Designing a minibinder against a Chloroflexota nucleotidyltransferase domain

A tryptophan on a target helix sits in the middle of this site, with leucines nearby and charged residues farther out. The target is a polymerase beta nucleotidyltransferase domain-containing protein from Chloroflexota, possibly just one domain of it. Every structure and binding effect here is predicted by computation, and none is measured.

Target sequence: MSHHISPEQLARYRETHRKRREARARALAARREQAWAEARKAARLLKEEFGAQRVVLFGSLVREGGRFFDERSDIDLAVWGMGWRDLLRAWSRLNASPFTFAFDVMLIEDARPSLRERIEHEGVNL

Starting binder: MRRERRRELLRRALEKLEGLKDIIDSDEYNEFYSDVEEVFRPVERSGGSDPARAERLLRKINRVVDQVIERVEEEAEEEEEER

Predicted starting complex, target first:
Amino acid sequence: MSHHISPEQLARYRETHRKRREARARALAARREQAWAEARKAARLLKEEFGAQRVVLFGSLVREGGRFFDERSDIDLAVWGMGWRDLLRAWSRLNASPFTFAFDVMLIEDARPSLRERIEHEGVNL
Amino acid sequence: MRRERRRELLRRALEKLEGLKDIIDSDEYNEFYSDVEEVFRPVERSGGSDPARAERLLRKINRVVDQVIERVEEEAEEEEEER
Repeated sequence: MSHHISPEQLARYRETHRKRREARARALAARREQAWAEARKAARLLKEEFGAQRVVLFGSLVREGGRFFDERSDIDLAVWGMGWRDLLRAWSRLNASPFTFAFDVMLIEDARPSLRERIEHEGVNL
Repeated sequence: MRRERRRELLRRALEKLEGLKDIIDSDEYNEFYSDVEEVFRPVERSGGSDPARAERLLRKINRVVDQVIERVEEEAEEEEEER
């Protein structure tokens, strides 16, 4: 029966949890970096092979430094200049090897006005 | 069961495209059909290792197919009105 934790046990507990928090933060940062790298590759593909004139990254990866970006999150791209007839093929390319994240591609013409304003204000040109 | 769910989502997407056979030419229809199948092929192979990602992709393809169908139908209606 023990209702007390020694100072040494408490210090060890605190250090263990600090190290775990730091490791988790590094893992989350690495995941966000990987998502940005894939988003840039996706933008290049869309411009070079599908006629996109402009590609903007938006959504959870961008908002608040990616704080809410997790393994269930999509990489959200808004696209100018690509025709709707190419959407299926472009989407299939972005959601197959070598890409490992799920992409959500939106033609800017399909965005409601409020969403379009958010994309223009908060999005990042790729 | 998850495999059956994924095949059902694929079937739904292909069934939606089949409605376009009489509206667009056969070469364009075959291209859309092939594009849908190519999206599902790697998902079907890797769905066991990342089933959550596979399901998200299948739901998105159905949304994209809906958008394509809507655009095709709008163009067909516009062509009839121009006559």

The binder has 83 residues, and its second and third helices lie across that tryptophan, target Trp91. Each mutant is made from and compared with the incumbent, the best design so far. Swapped residues are always the binder's, and the partners they touch are the target's.

What happens with Glu38 to Asn and Pro42 to Gly? Glu38 has no steady partner, and Pro42 grazes target Ala96. The mutant is a far better predicted binder and becomes the incumbent. Asn38 and Gly42 only brush target Ser92 and Asn95, while binder Lys60 gains packing against target Asp104. Removing proline may relax the second helix, though either swap could be responsible.

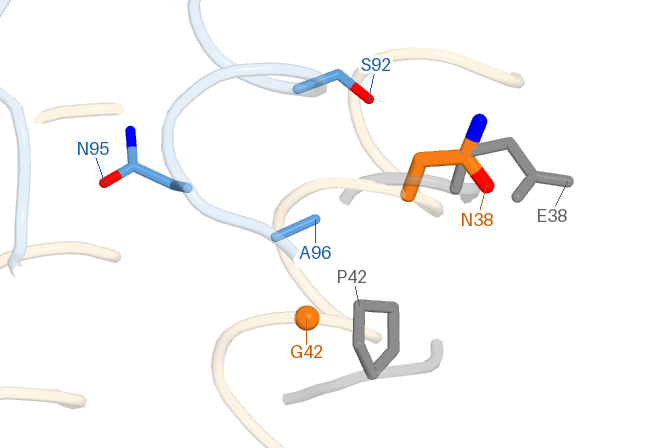
Pro42 to Gly and Glu38 to Asn near target Ser92, Asn95 and Ala96, with old side chains gray, new ones orange and target residues blue. The close-ups each come from a single predicted structure, whose polar contacts are dashed; the description keeps to bonds found in a majority of the models.

How do Asn38 to Ser and Arg56 to Tyr fare? Asn38 skims target Ser92, while Arg56 hydrogen-bonds to the Arg72 backbone and forms a salt bridge with Asp74. The mutant ranks far lower. Ser38 makes the same faint contact, and Tyr56 packs and hydrogen-bonds with Asp74. A neutral ring cannot balance that acid's charge, which may explain the drop.

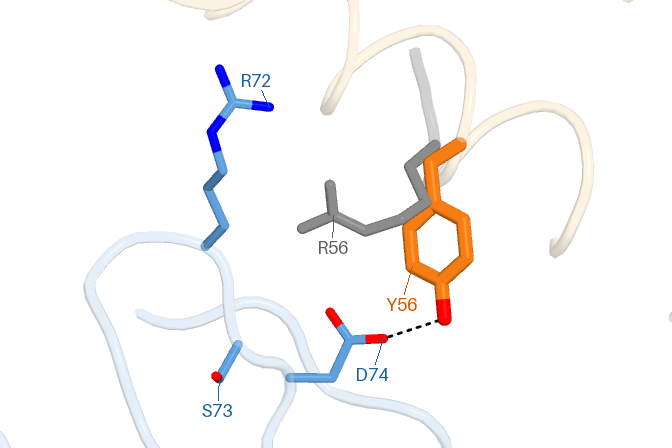
Arg56 to Tyr beside target Arg72, Ser73 and Asp74.

What about Glu31 to Ala, Ser46 to Lys and Arg71 to Lys? Only Arg71 has steady partners, packing against target Trp84 and pairing with Asp110. The modelled interface improves, and all three swaps carry forward. Ala31 touches nothing, and Lys71 keeps the arginine's partners. Lys46 reaches the target backbone at Asn95, Phe99 and Phe101. Its amine suits a loop's exposed carbonyls, making it the likeliest contributor.

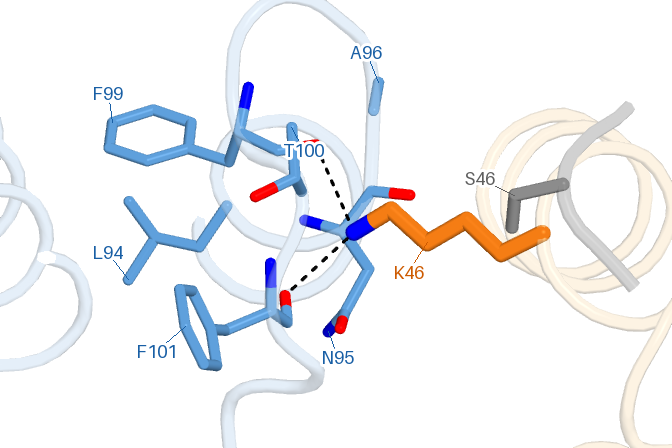
Ser46 to Lys beside target Asn95, Phe99, Thr100 and Phe101.

What follows from Val43 to Glu, Arg53 to Gln and Arg56 to Tyr? Val43 grazes target Asn95, Arg53 hydrogen-bonds to the Glu71 backbone near the like-charged Arg31, and Arg56 holds Arg72 and Asp74. The combination is predicted to be strongly deleterious. No reliable pose emerges, so new contacts are unknown. Removing two positive charges and adding an acid may poorly suit the region around target Asp74.

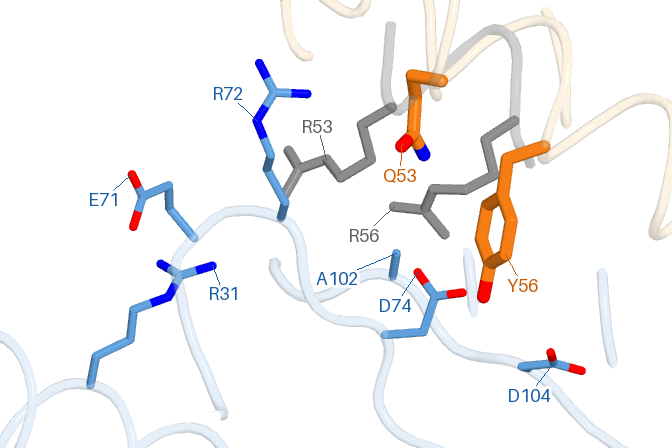
Arg56 to Tyr and Arg53 to Gln, overlaid on the earlier pose near target Glu71, Arg72 and Asp74.

Where do Asp35 to Ala and Gly47 to Phe lead? Asp35 lies against target Leu88 and Arg89, and Gly47 has no steady contact. This mutant ranks higher and takes over as incumbent. Ala35 still meets Leu88, and Phe47 adds packing against Ala102. Both plausibly help, one removing a charge beside a leucine and the other covering a small nonpolar side chain.

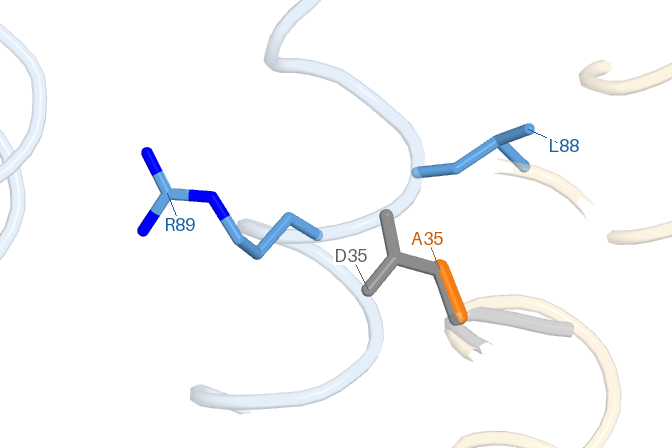
Asp35 to Ala beside target Leu88 and Arg89.

Do Val64 to Ile and Val72 to Ala matter? Val64 nestles among target Leu87, Leu88 and Trp91, and Val72 rests on Trp84. The pair is predicted to be neutral, so the incumbent stays. Both new residues keep those partners, and binder Phe32 also reaches Trp84. This nonpolar surface seems to tolerate modest size changes.

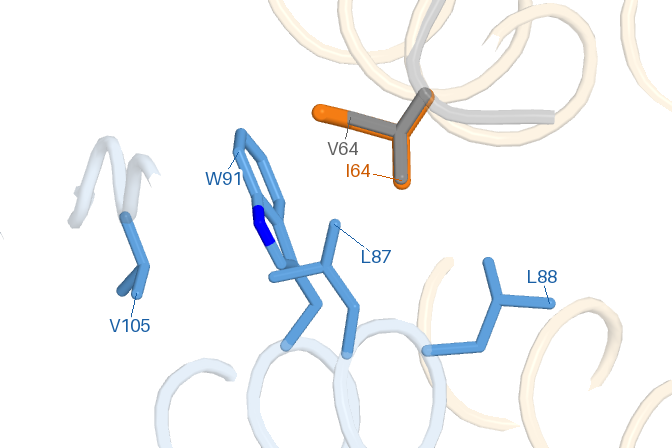
Val64 to Ile among target Leu87, Leu88 and Trp91.

What comes of Asp50 to Ser and Leu57 to Met? Asp50 forms a salt bridge with target Arg72, and Leu57 touches Ala102. The ranking is essentially unchanged, and neither swap is kept. Met57 extends to Trp91, but the bridge goes, as do hydrogen bonds from binder Lys46 and Arg53. Gains and losses may cancel.

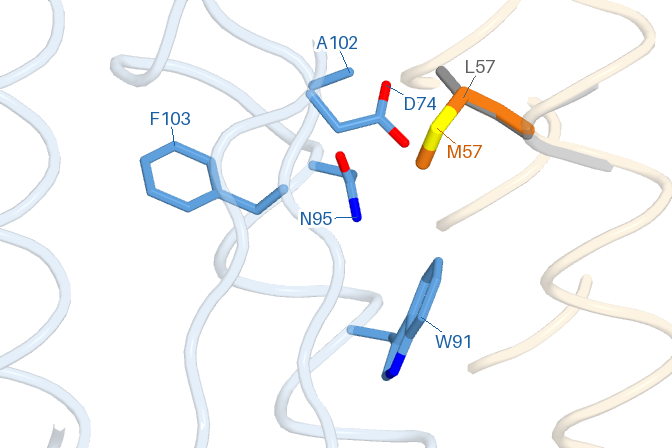
Leu57 to Met near target Trp91 and Ala102.

How about Arg45 to Ala, Arg53 to Lys and Gln67 to Tyr? Arg45 brushes target Ala96 and Ser97, Arg53 engages the Glu71 to Ser73 loop, and Gln67 grazes Leu87 and Asp110. The mutant ranks level with the incumbent, which remains. Ala45 loses contact and Lys53 holds less of the loop, while Tyr67 spreads over Trp84, Leu87, Leu107 and Asp110. That packing may offset the lost salt bridges of binder Asp50 and Lys71.

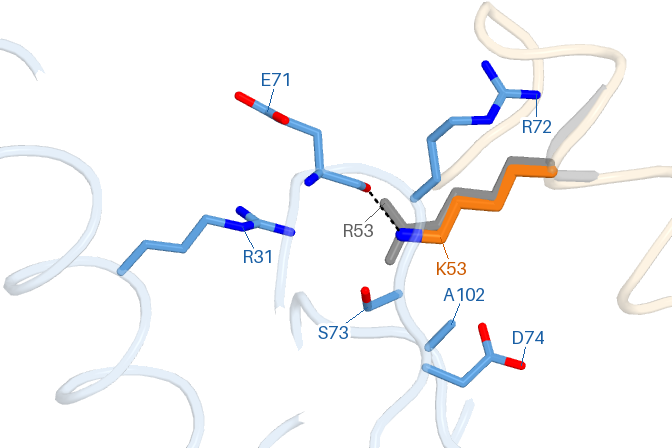
Arg53 to Lys near target Arg31, Glu71, Arg72 and Ser73.

What do Leu20 to Ile, Val39 to Ala and Gln67 to Leu do? Leu20 has no steady partner, Val39 packs against target Trp91 and Ser92, and Gln67 skims Leu87 and Asp110. The result is a better predicted binder and the new incumbent. Ile20 remains out of contact, Ala39 keeps only Ser92, and Leu67 packs against Asp110. Binder Lys46 trades its bond to target Phe99 for bonds to the Leu94 backbone and Asn95. A smaller residue 39 may let the helix settle differently, but no swap is isolated.

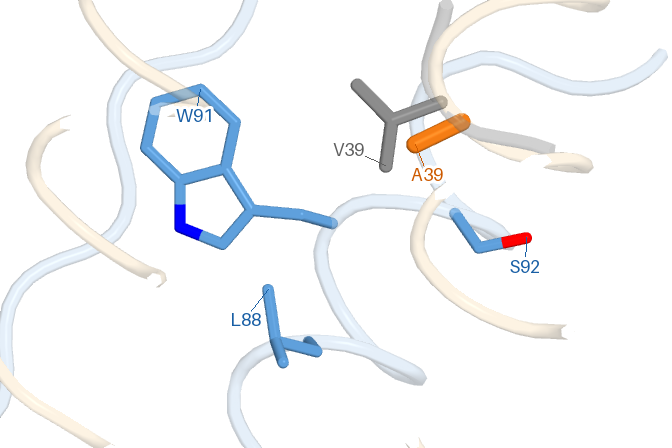
Val39 to Ala beside target Leu88, Trp91 and Ser92.

What is the effect of Phe32 to Tyr, Arg53 to Lys and Ile61 to Met? Phe32 lies on target Arg85 and Leu88, Arg53 on the Glu71 to Ser73 loop, and Ile61 on Trp91. The modelled interface deteriorates. Tyr32 makes only glancing contact, Lys53 holds less of the loop, and Met61 stays on Trp91. Binder Lys60 leaves that ring and Lys46 loses its bonds to Leu94 and Asn95, suggesting that the central packing has shifted.

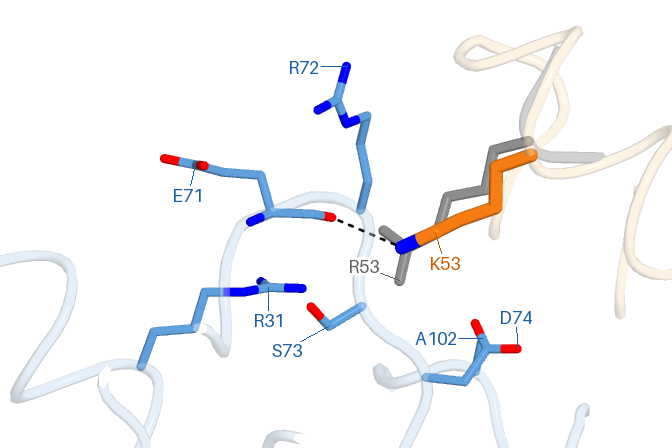
Arg53 to Lys beside target Glu71, Arg72 and Ser73.

How does the binder respond to Ala39 to Glu and Lys46 to Leu? Ala39 touches target Ser92, while Lys46 hydrogen-bonds to Leu94, Asn95 and Phe101. It becomes a much poorer predicted binder. Glu39 reaches Trp91 and Asn95, but Leu46 has no steady partner, and the pose moves, costing packing on Leu88 and Ala102. Leucine's side chain cannot donate hydrogen bonds, and glutamate may also crowd the helix.

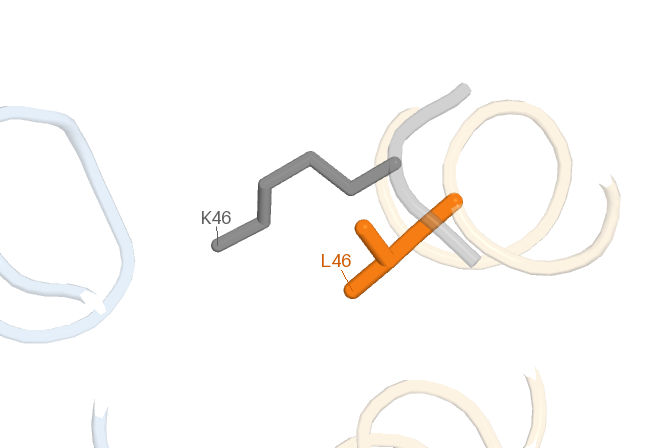
Lys46 to Leu, with the old binder overlaid on the new pose and no target residue near enough to draw.

What if the swaps are Ala39 to Trp and Gly42 to Gln? The old residues touch target Ser92 and, faintly, Asn95. The mutant ranks lower. Trp39 packs against Leu88 and Trp91, and Gln42 against Asn95 and Ala96, while binder Lys46 slips from Leu94 to other backbone partners. The added bulk may disturb the helix's fit despite making more contact.

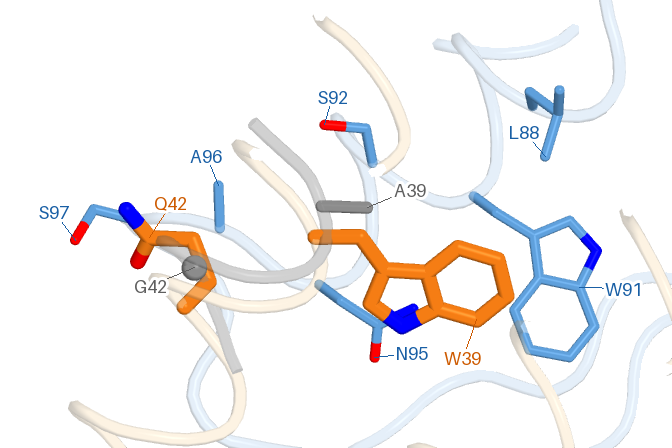
Ala39 to Trp and Gly42 to Gln near target Leu88, Trp91, Asn95 and Ala96.

Do Glu28 to Leu and Lys71 to Arg shift the balance? Glu28 pairs with target Arg85, and Lys71 with Asp110 while lying on Trp84. The predicted effect is neutral, and the incumbent stands. Leu28 packs against Arg85, and Arg71 keeps both partners. Either positive residue seems to serve at 71, so the earlier gain probably owed little to Arg71 to Lys.

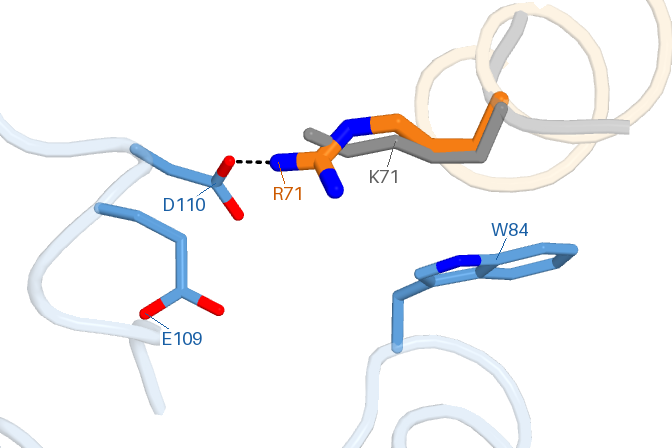
Lys71 to Arg beside target Trp84 and Asp110.

What results from Lys71 to Thr and Glu75 to His? The old residues form salt bridges with target Asp110 and Arg85 respectively, and Lys71 also touches Trp84. The modelled interface deteriorates sharply. Both new residues pack against Trp84, but both bridges vanish. This end of the site appears to need charge pairing as well as packing.

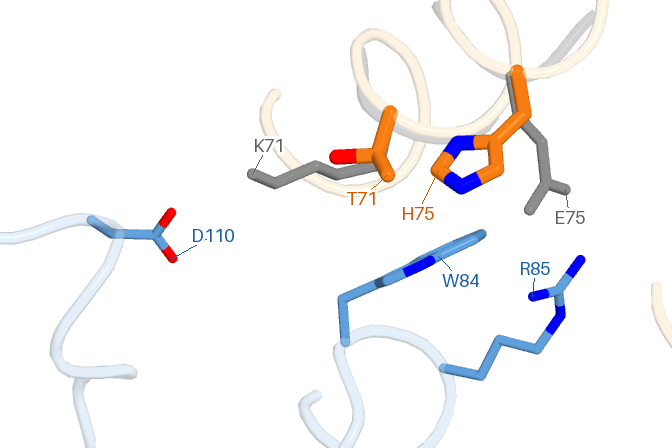
Lys71 to Thr and Glu75 to His near target Trp84, Arg85 and Asp110.

How do Phe32 to Tyr and Arg53 to Lys behave by themselves? Phe32 again starts on target Arg85 and Leu88, and Arg53 on the Glu71 to Ser73 loop. The mutant ranks about the same and is not adopted. Tyr32 keeps its partners, and Lys53 retains the Glu71 bond. This points to Ile61 to Met as the earlier liability, at least in that combination, perhaps because branched isoleucine fits Trp91 better.

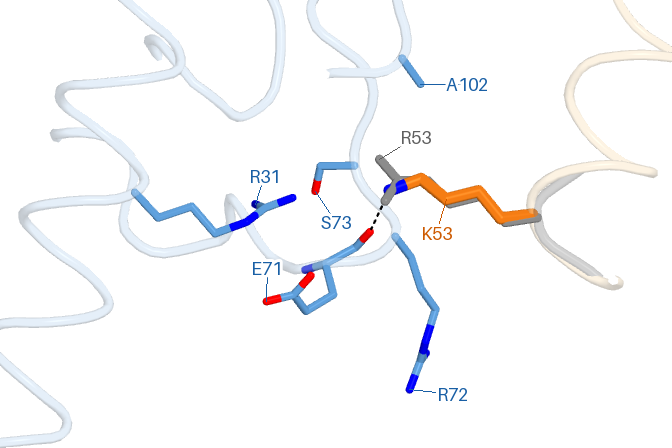
Arg53 to Lys near target Arg31, Glu71 and Ser73.

What happens with Ala35 to Trp and Lys60 to Asn? Ala35 meets target Leu88 and Arg89, while Lys60 bridges Asp74 and Asp104 and lies along Trp91. The pair is predicted to be highly deleterious. Trp35 adds contact with Ser92, but Asn60 keeps only Trp91. Leaving both acids without the lysine is a likely cost, though the bulky tryptophan may contribute.

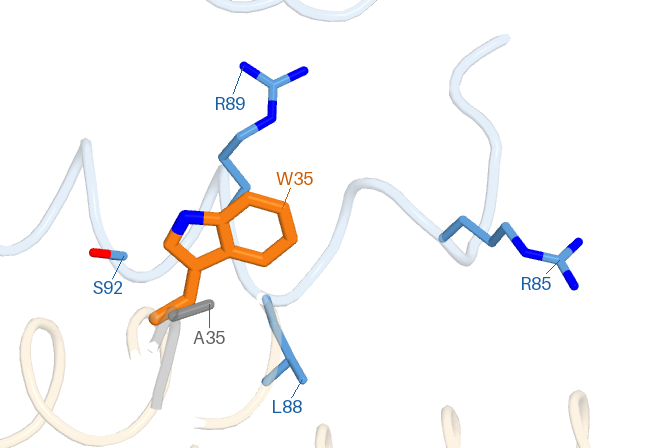
Ala35 to Trp near target Leu88, Arg89 and Ser92.

Where do Gly42 to Leu, Lys71 to Ile and Val72 to Ile leave the design? Gly42 skims target Asn95, Lys71 pairs with Asp110, and both Lys71 and Val72 touch Trp84. It ranks far lower, with no dependable pose from which to read contacts. Losing the charge at 71 and enlarging 42 both echo earlier setbacks, and either could be the cause.

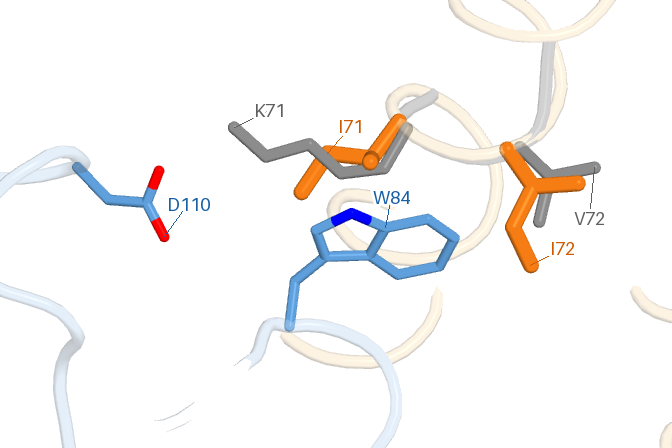
Lys71 to Ile and Val72 to Ile, overlaid on the earlier pose near target Trp84 and Asp110.

What about Lys60 to Leu, Val64 to Ala and Val72 to Pro? Lys60 holds target Asp74, Asp104 and Trp91, Val64 sits among Leu87, Leu88 and Trp91, and Val72 rests on Trp84. The mutant is a far poorer predicted binder. Leu60 keeps only Trp91, Ala64 exchanges its partners for Trp84, and Pro72 merely brushes Arg85. Lost salt bridges, thinner packing and a proline within a helix could each hurt.

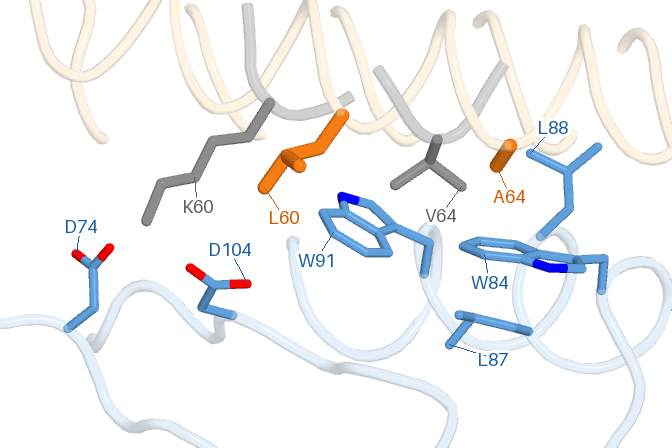
Lys60 to Leu and Val64 to Ala near target Asp74, Leu88, Trp91 and Asp104.

The overall best is the incumbent formed by Leu20 to Ile, Val39 to Ala and Gln67 to Leu, together with the swaps kept before them. It ranks far higher than the start, and its interface is predicted with confidence.

Final binder: MRRERRRELLRRALEKLEGIKDIIDSDEYNAFYSAVENAFRGVERKFGSDPARAERLLRKINRVVDLVIEKVEEEAEEEEEER

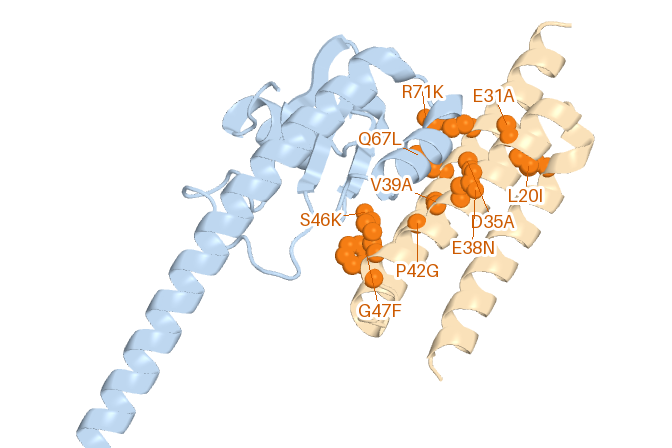
The final complex, with the target pale blue, the binder pale orange and side chains that differ from the start as orange spheres.

For this target, the predictions favor a nonpolar centre held by charges. Binder Phe32, Val36, Ile61, Val64, Val68 and Val72 cover the surface formed by target Trp84, Leu87, Leu88 and Trp91, and Phe47 and Leu57 cover target Ala102. Positive side chains are favored at binder 56 and 60, facing target Asp74 and Asp104, and at 71, facing target Asp110. Binder Lys46 and a positive residue at 53 bond to target loop backbone, while binder Glu75 pairs with target Arg85. Small residues are favored at binder 35, 39 and 42. Although most of the evidence comes from combined swaps, the predictions argue against bulk at those three positions, methionine at 61, proline in the contacting helices, and trading the charges at 46, 56, 60 or 71 for neutral side chains.